# Fitting a minibinder to an aromatic patch on a DUF2591 protein

A phenylalanine on a loop marked this site, with more aromatic rings on the neighboring strands and acidic side chains around them. The target was a DUF2591 domain-containing protein from Candidatus Accumulibacter vicinus, and the binder was a helical miniprotein of 89 residues.

Target sequence: MKIKDLSGEALNYAVCVAEGNGGKLSTEGFVYYLHEGSEFLIFPDYLSWADGGPIIERECITITAYGEASDSPKNPDYWEACIHARDETIVMTGSSPLEAAMKCYVAYKIGDEVEIPEELR

Starting binder: YEEIDEIIEKLASAENPEEVRIELMDELGKAMGKSEAREFMREVQREILASGTNDPQKIFRLQLEFMVEMLVAALGYKEVKEKVEEILE

The two are predicted to dock like this:
């Protein structure tokens, strides 16, 4: 599945994979992993600021609001995120700052496509 | 308290500790909503870390206790007991 087409729980799953935690799903569609060296069973939501914010800060992801029909960024039409890699700039868009940023992170870590479970498609 | 302890002891004795918590999380999601269930589990993690334990068996048991107590608060003891019996079948 192409990174640009990811949203919701599919994107959350892809970020979990990009973080190196693997990708597992519960029957109700919770992404989860077992934290190494402990018995903490973790249910992340990288589309929340609590889980996605640390990734944005750590990876230095640039976020920009765009409004093609408006001069005001307070009510943008979409969000853009970038990572400036050594040889290229990785750019993604999304309907929220977190969606754009997490797509950008997945593209940086994994590339243009990721395997997504059928349940999330 | 003693009735909840029986539920927790049965769950703690299950053959697959990971699967038990995953199934309890599914029930939490149905009872309170997926976003709220994830936030609750984040709070549980903070509480367990604040207790200072790094013993895996104690962490597992504490997660079970918090999850069961929340389910009982949301659904009542009788319904949670029935769901636990289904999980353990």
């Amino acid at each position: 599945m192409k990174i640009k087409d990811l949203s919701g729980e599919a994107l959350n799953y892809a970020v979990c994979v990009a973080e190196g935690n693997g990708g597992k799903l519960s029957t109700e569609g919770f992404v989860y992993y077992l934290h190494e060296g402990s018995e903490f069973l973790i249910f992340p939501d990288y589309l929340s600021w609590a889980d996605g914010g640390p990734i944005i800060e750590r990876e230095c992801i640039t976020i920009t609001a765009y409004g093609e029909a408006s001069d005001s960024p307070k009510n943008p039409d979409y969000w853009e995120a970038c990572i400036h890699a050594r040889d290229e700039t990785i750019v993604m868009t999304g309907s929220s700052p977190l969606e754009a940023a997490m797509k950008c992170y997945v593209a940086y870590k994994i590339g243009d496509e990721v395997e997504i479970p059928e349940e999330l498609r | 308290y003693e009735e909840i302890d029986e539920i927790i002891e049965k769950l703690a004795s299950a053959e697959n500790p990971e699967e038990v918590r995953i199934e309890l999380m599914d029930e939490l999601g149905k009872a309170m909503g997926k976003s709220e269930a994830r936030e609750f589990m984040r709070e549980v993690q903070r509480e367990i870390l604040a207790s200072g334990t790094n013993d895996p068996q104690k962490i597992f048991r504490l997660q079970l206790e918090f999850m069961v107590e929340m389910l009982v608060a949301a659904l009542g003891y009788k319904e949670v007991k029935e769901k636990v019996e289904e999980i353990l079948e």

Nothing here was measured: the structures were predicted, and every outcome reflects a model's rating of the interface.

At the start, the binder's second helix crossed the target's Ser26, Glu28 and Phe30. Its third ran past Phe43 toward Asp51, and its fourth lay by Glu39 and Phe40. Each round mutated the best design so far and was compared with it.

## Round 1

Changing glycine 29 to methionine and arginine 42 to tyrosine gave a much poorer predicted binder. Met29, in helix 2, reached the target's Phe30, which glycine had only grazed. Tyr42, in helix 3, rested against the target's Asp51 but could not keep the arginine's salt bridge. The binder's Asp26 also lost its hydrogen bonds to the target, perhaps because the added bulk displaced helix 2. The starting design stayed.

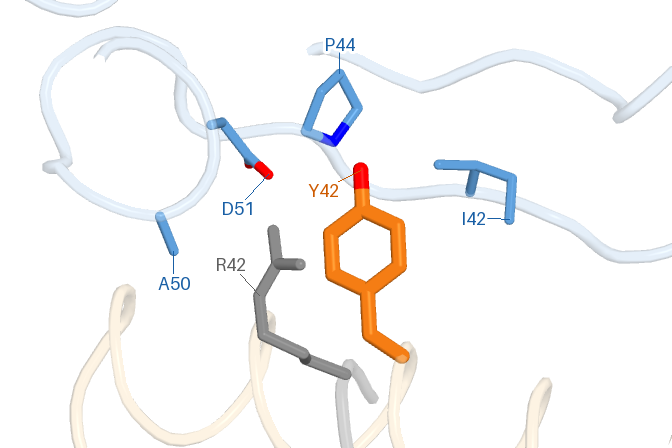
Arginine 42 to tyrosine near the target's Ala50 and Asp51, with the old side chain gray, the new one orange and target residues blue. The close-ups each come from a single predicted structure, whose polar contacts are dashed; the text follows the consensus of the predictions, so the two can differ.

## Round 2

With arginine 38 to tyrosine and phenylalanine 60 to glutamine, predicted affinity was higher. Arg38, in helix 3, had formed salt bridges with the target's Glu9 and Asp45. Tyrosine kept the contacts with Phe30 and Phe43, added Pro44, and hydrogen-bonded to Glu9, Asn12 and the Val31 backbone. The binder's Lys34 took over the salt bridge to Glu9.

A ring with a polar tip seemed suited to this partly greasy, partly polar spot. Position 60 only brushed the target's Glu39 before and after, though its contribution was not tested separately. Both mutations were carried forward.

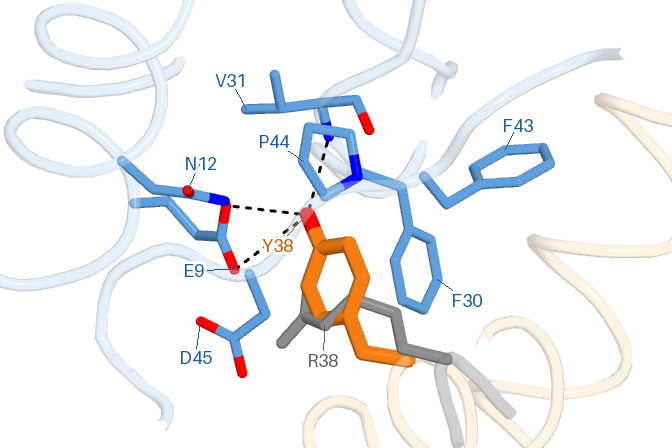
Arginine 38 to tyrosine among the target's Glu9, Asn12, Phe30, Val31 and Phe43.

## Round 3

Aspartate 26 to lysine, together with glutamine 63 to valine, was strongly disfavored by the calculation. The model could not place this variant reliably, so only the old contacts offered clues. Asp26 had hydrogen-bonded to the target's Ser26 and the backbone of Thr27 and Glu28, while Gln63, in helix 4, had bonded to the Leu41 backbone. Lysine cannot accept hydrogen bonds as a carboxylate does, and a valine side chain makes none. The pair was dropped.

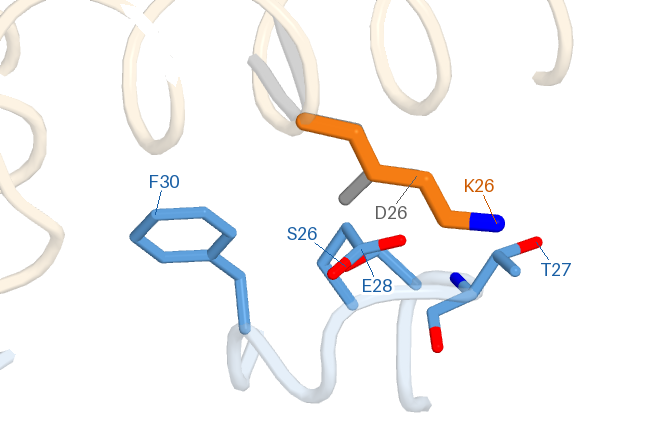
Aspartate 26 to lysine, laid onto the earlier design's pose, by the target's Ser26, Thr27 and Glu28.

## Round 4

Mutating methionine 25 to tyrosine and aspartate 26 to histidine made the design less likely to bind, by the model. Met25 had lain against the target's Phe30 and Phe43; tyrosine kept Phe43 but traded Phe30 for Ser26 and Glu28. His26 bonded to Glu28 without recovering the aspartate's hold on Ser26 and the loop backbone. Both rings may have fitted this corner badly, and neither was kept.

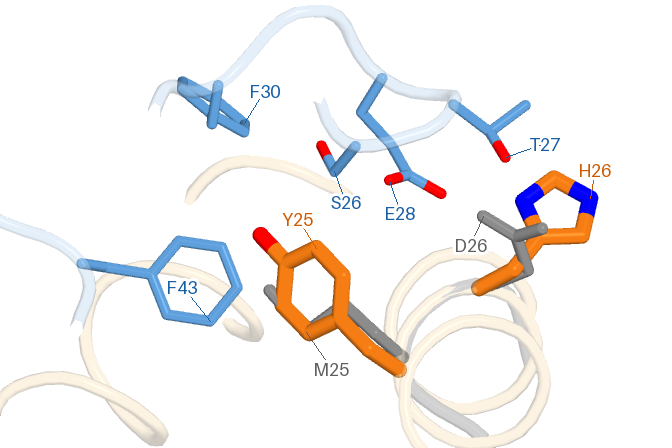
Aspartate 26 to histidine and methionine 25 to tyrosine by the target's Ser26, Glu28, Phe30 and Phe43, with the old binder laid onto the new pose.

## Round 5

Aspartate 26 to tyrosine and tyrosine 38 to glutamine lowered predicted affinity sharply. Tyr26 merely leaned on the target's Glu28, leaving the aspartate's hydrogen bonds unmade. Gln38 found the backbone of the target's Phe43 and Pro44, but gave up the ring's broad contact and its bonds to Glu9, Asn12 and Val31. Either loss could have been costly, and the round 2 design remained.

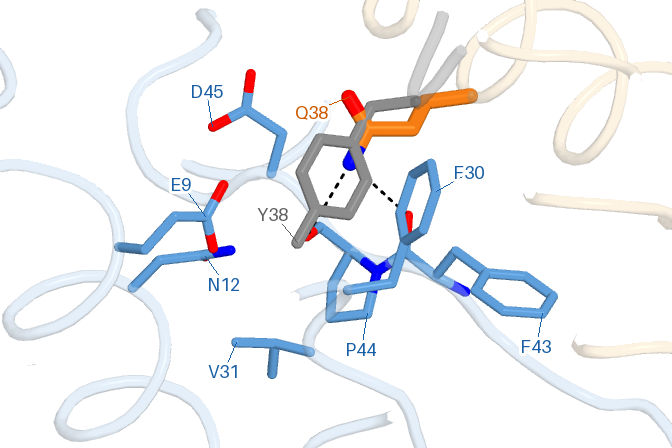
Tyrosine 38 to glutamine near the target's Glu9, Asn12, Phe43 and Pro44.

## Round 6

The next variant, methionine 25 to isoleucine with lysine 30 to arginine, was a far poorer predicted binder. Ile25 still touched the target's Phe30 and Phe43, and Arg30 added a salt bridge to Glu28, where lysine had only rested. These local contacts did not explain the drop. A stiffer, branched side chain may have altered how the binder sat, since its Tyr38 lost touch with the target's Glu9. Both mutations were discarded.

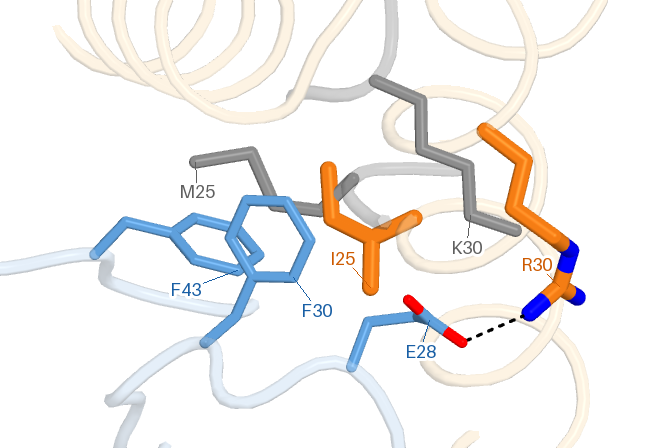
Methionine 25 to isoleucine and lysine 30 to arginine beside the target's Glu28, Phe30 and Phe43.

## Round 7

Isoleucine 48 to leucine and isoleucine 59 to leucine were together predicted to stabilize the complex. These positions, in helices 3 and 4, met the target's Phe40 both before and after. Leucine branches farther from the backbone and suits helices well, so it may have seated the ring more comfortably.

The binder's Pro56 now touched the target's Ser38, and Gln60 bonded to that residue's backbone, while the binder's Arg21 lost contacts with Glu39 and Leu41. This became the best design so far.

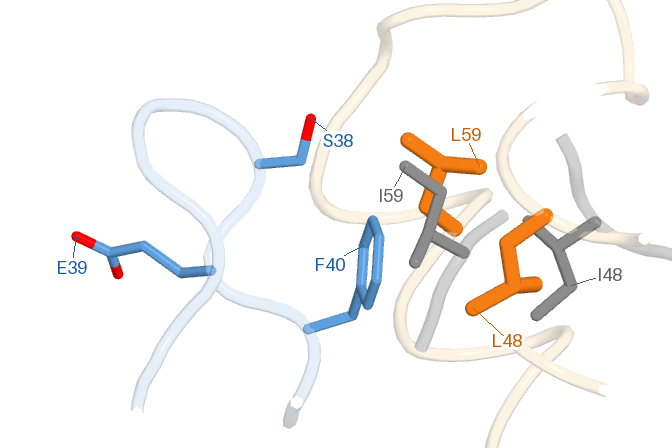
Isoleucine 59 to leucine and isoleucine 48 to leucine near the target's Ser38, Glu39 and Phe40.

## Round 8

The calculation heavily disfavored methionine 25 to glutamate combined with methionine 41 to isoleucine. Glu25 lost the target's Phe30 and brought a negative charge close to Glu28, while the binder's Asp26 lost its hydrogen bonds. Ile41, in helix 3, still met the target's Phe43. An acid between aromatic rings and another acid was the likelier problem, but the pair could not be separated. Neither was retained.

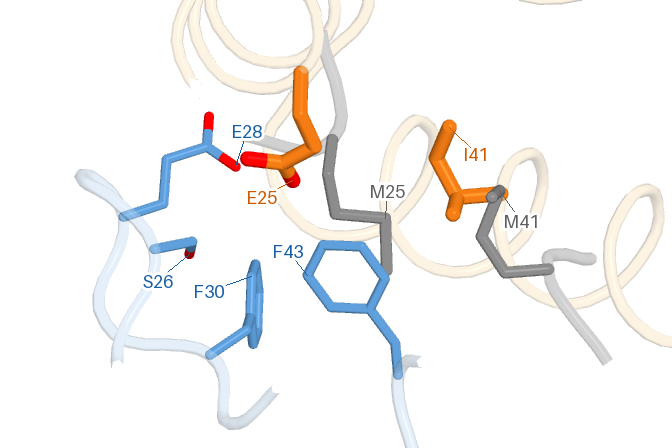
Methionine 25 to glutamate and methionine 41 to isoleucine by the target's Glu28, Phe30 and Phe43.

## Round 9

Arginine 42 to phenylalanine and leucine 49 to methionine left predicted affinity about unchanged. Phe42 stayed against the target's Ala50, giving up a hydrogen bond to Ser48 and the salt bridge to Asp51. Met49 touched the target's Phe40 as leucine had. The salt bridge thus looked dispensable, suggesting that its loss alone did not explain round 1. The round 7 design was kept.

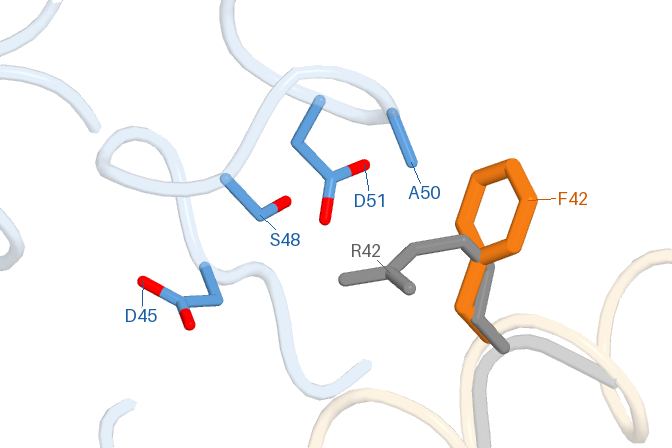
Arginine 42 to phenylalanine near the target's Ser48, Ala50 and Asp51.

## Round 10

With methionine 25 to alanine and lysine 30 to glutamate, the binder was much less likely to bind, by the model. Alanine still touched the target's Phe30 and Phe43, but offered far less surface. Glu30 put a like charge beside the target's Glu28, and the binder's Lys34 lost its salt bridge to Glu9. Thinner packing and repulsion were both plausible causes, and the variant was set aside.

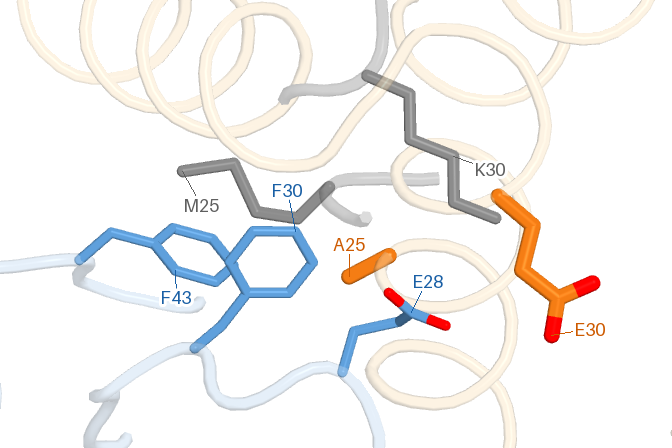
Methionine 25 to alanine and lysine 30 to glutamate beside the target's Glu28, Phe30 and Phe43.

## Round 11

Isoleucine 22 to valine and glutamate 36 to glycine made an equally good predicted binder, or nearly so. Valine, one carbon smaller, preserved the helix 2 contacts with the target's Ser26 and Tyr32. Position 36 made no lasting contact with the target in either form. The best design so far stood.

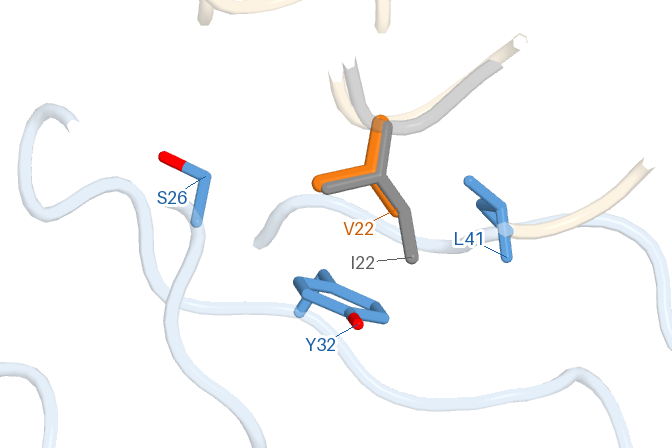
Isoleucine 22 to valine by the target's Ser26 and Tyr32.

## Round 12

Changing arginine 21 to threonine and phenylalanine 66 to lysine was predicted to destabilize the complex. Thr21 settled against the target's Leu41, which arginine had by then only skimmed, and position 66 stayed off the interface. The binder's Gln60, however, lost its hold on the target's Ser38 and Phe40. The effect may have been indirect, through the packing of the binder's own helices. The mutations were not adopted.

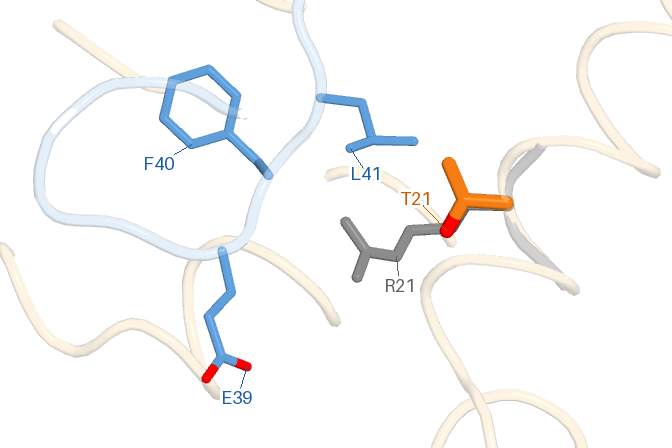
Arginine 21 to threonine near the target's Glu39, Phe40 and Leu41.

## Round 13

Predicted affinity was lower after leucine 48 to tyrosine and proline 56 to asparagine. Tyr48 kept the target's Phe40 and added a hydrogen bond to His35, while Asn56 kept Ser38 and bonded to the Glu39 backbone. In exchange, the binder's Leu49 left Phe40 and Gln60 lost its bond to Ser38. The new bonds apparently did not repay the rearrangement, and the pair was dropped.

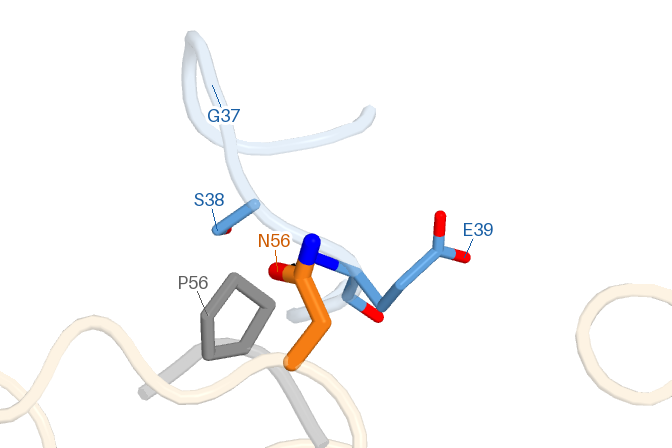
Proline 56 to asparagine beside the target's Gly37, Ser38 and Glu39.

## Round 14

Lysine 34 to arginine with tyrosine 38 to phenylalanine gave a poorer predicted binder. Arg34 kept the lysine's bonds to the backbone of the target's Glu28 and Gly29, but not its salt bridge to Glu9. Without a hydroxyl, Phe38 lost the bonds to Glu9, Asn12 and Val31, and it also left Phe30. Neither position now held Glu9, which may have explained the decline. Lysine and tyrosine stayed.

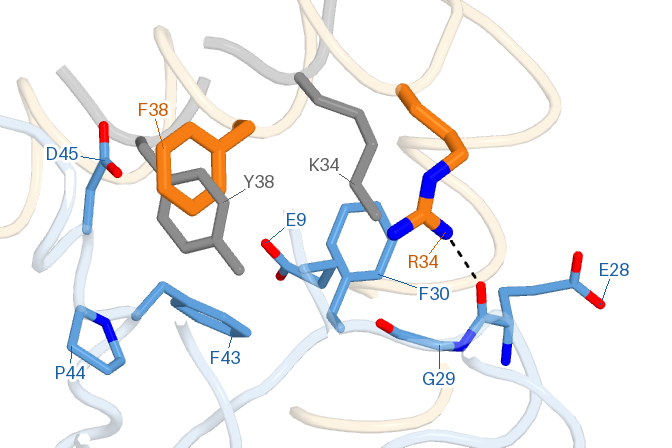
Tyrosine 38 to phenylalanine and lysine 34 to arginine among the target's Glu9, Glu28, Phe30 and Phe43.

## Round 15

Glutamine 60 to methionine and glutamine 63 to leucine were predicted to destabilize the complex severely. The glutamines had tied helix 4 to the backbone of the target's Ser38 and Leu41, and neither replacement stayed in contact with the target. As round 3 had hinted for position 63, this stretch of backbone seemed to want a polar partner. The glutamines were retained.

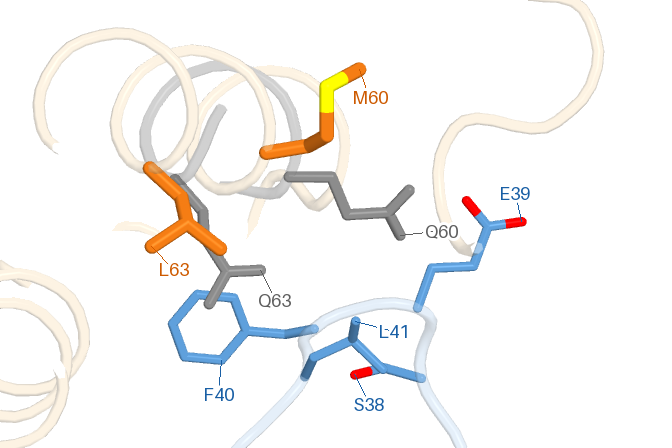
Glutamine 60 to methionine and glutamine 63 to leucine along the target's Ser38, Glu39, Phe40 and Leu41.

## Round 16

Glutamate 18 to lysine and alanine 37 to phenylalanine were strongly disfavored by the calculation. Lys18 touched the target's Leu34 as glutamate had, but put a positive charge in the vicinity of Lys24. Phe37 extended the alanine's contact with the target's Phe30 to Phe43, yet the binder's Tyr38 lost its bond to Asn12 and Leu49 left Phe40. Crowding or repulsion may have been responsible, and neither mutation was kept.

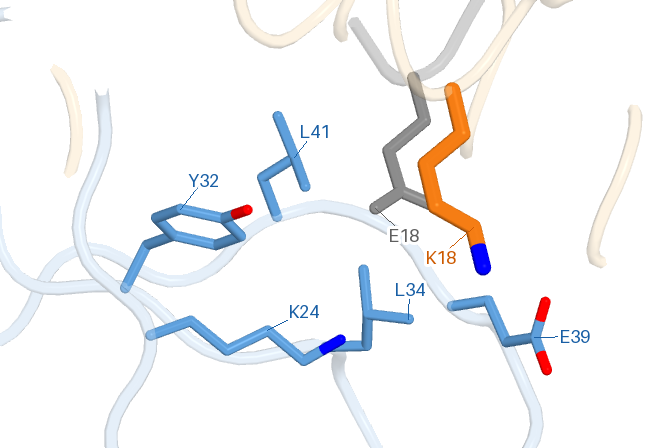
Glutamate 18 to lysine near the target's Lys24, Tyr32 and Leu34.

## The final design

The round 7 design was best overall, a better predicted binder than the start, with a confidently modelled interface. It carried arginine 38 to tyrosine, isoleucine 48 to leucine, isoleucine 59 to leucine and phenylalanine 60 to glutamine.

Final binder: YEEIDEIIEKLASAENPEEVRIELMDELGKAMGKSEAYEFMREVQRELLASGTNDPQKLQRLQLEFMVEMLVAALGYKEVKEKVEEILE

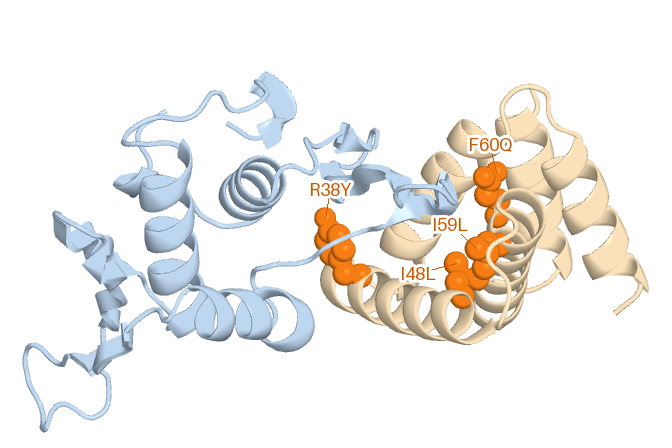
The whole final complex, with the target pale blue, the binder pale orange and the side chains that differ from the start as orange spheres.

## What this target wants

Because mutations came in pairs, preferences at single positions remained inferences. The predictions favored covering the target's Phe30 and Phe43 with a flexible methionine at binder position 25 and a tyrosine at 38, whose hydroxyl could also serve the polar residues nearby. Around the target's Phe40, they favored leucines at 48 and 59.

They also favored precise polar partners: aspartate at binder position 26 for the target's Ser26 and the following loop, lysine at 34 for Glu9, and glutamines at 60 and 63 for the backbone of Ser38 and Leu41. Binder positions 22, 36, 42 and 49 tolerated some change.

On these predictions, a binder should avoid replacing Met25 or Asp26, adding acids at 25 or 30 beside the target's Glu28, and making position 63 hydrophobic. Added bulk at 29, 37 or 48 was suspect too, since each time its new contacts came with the loss of established ones.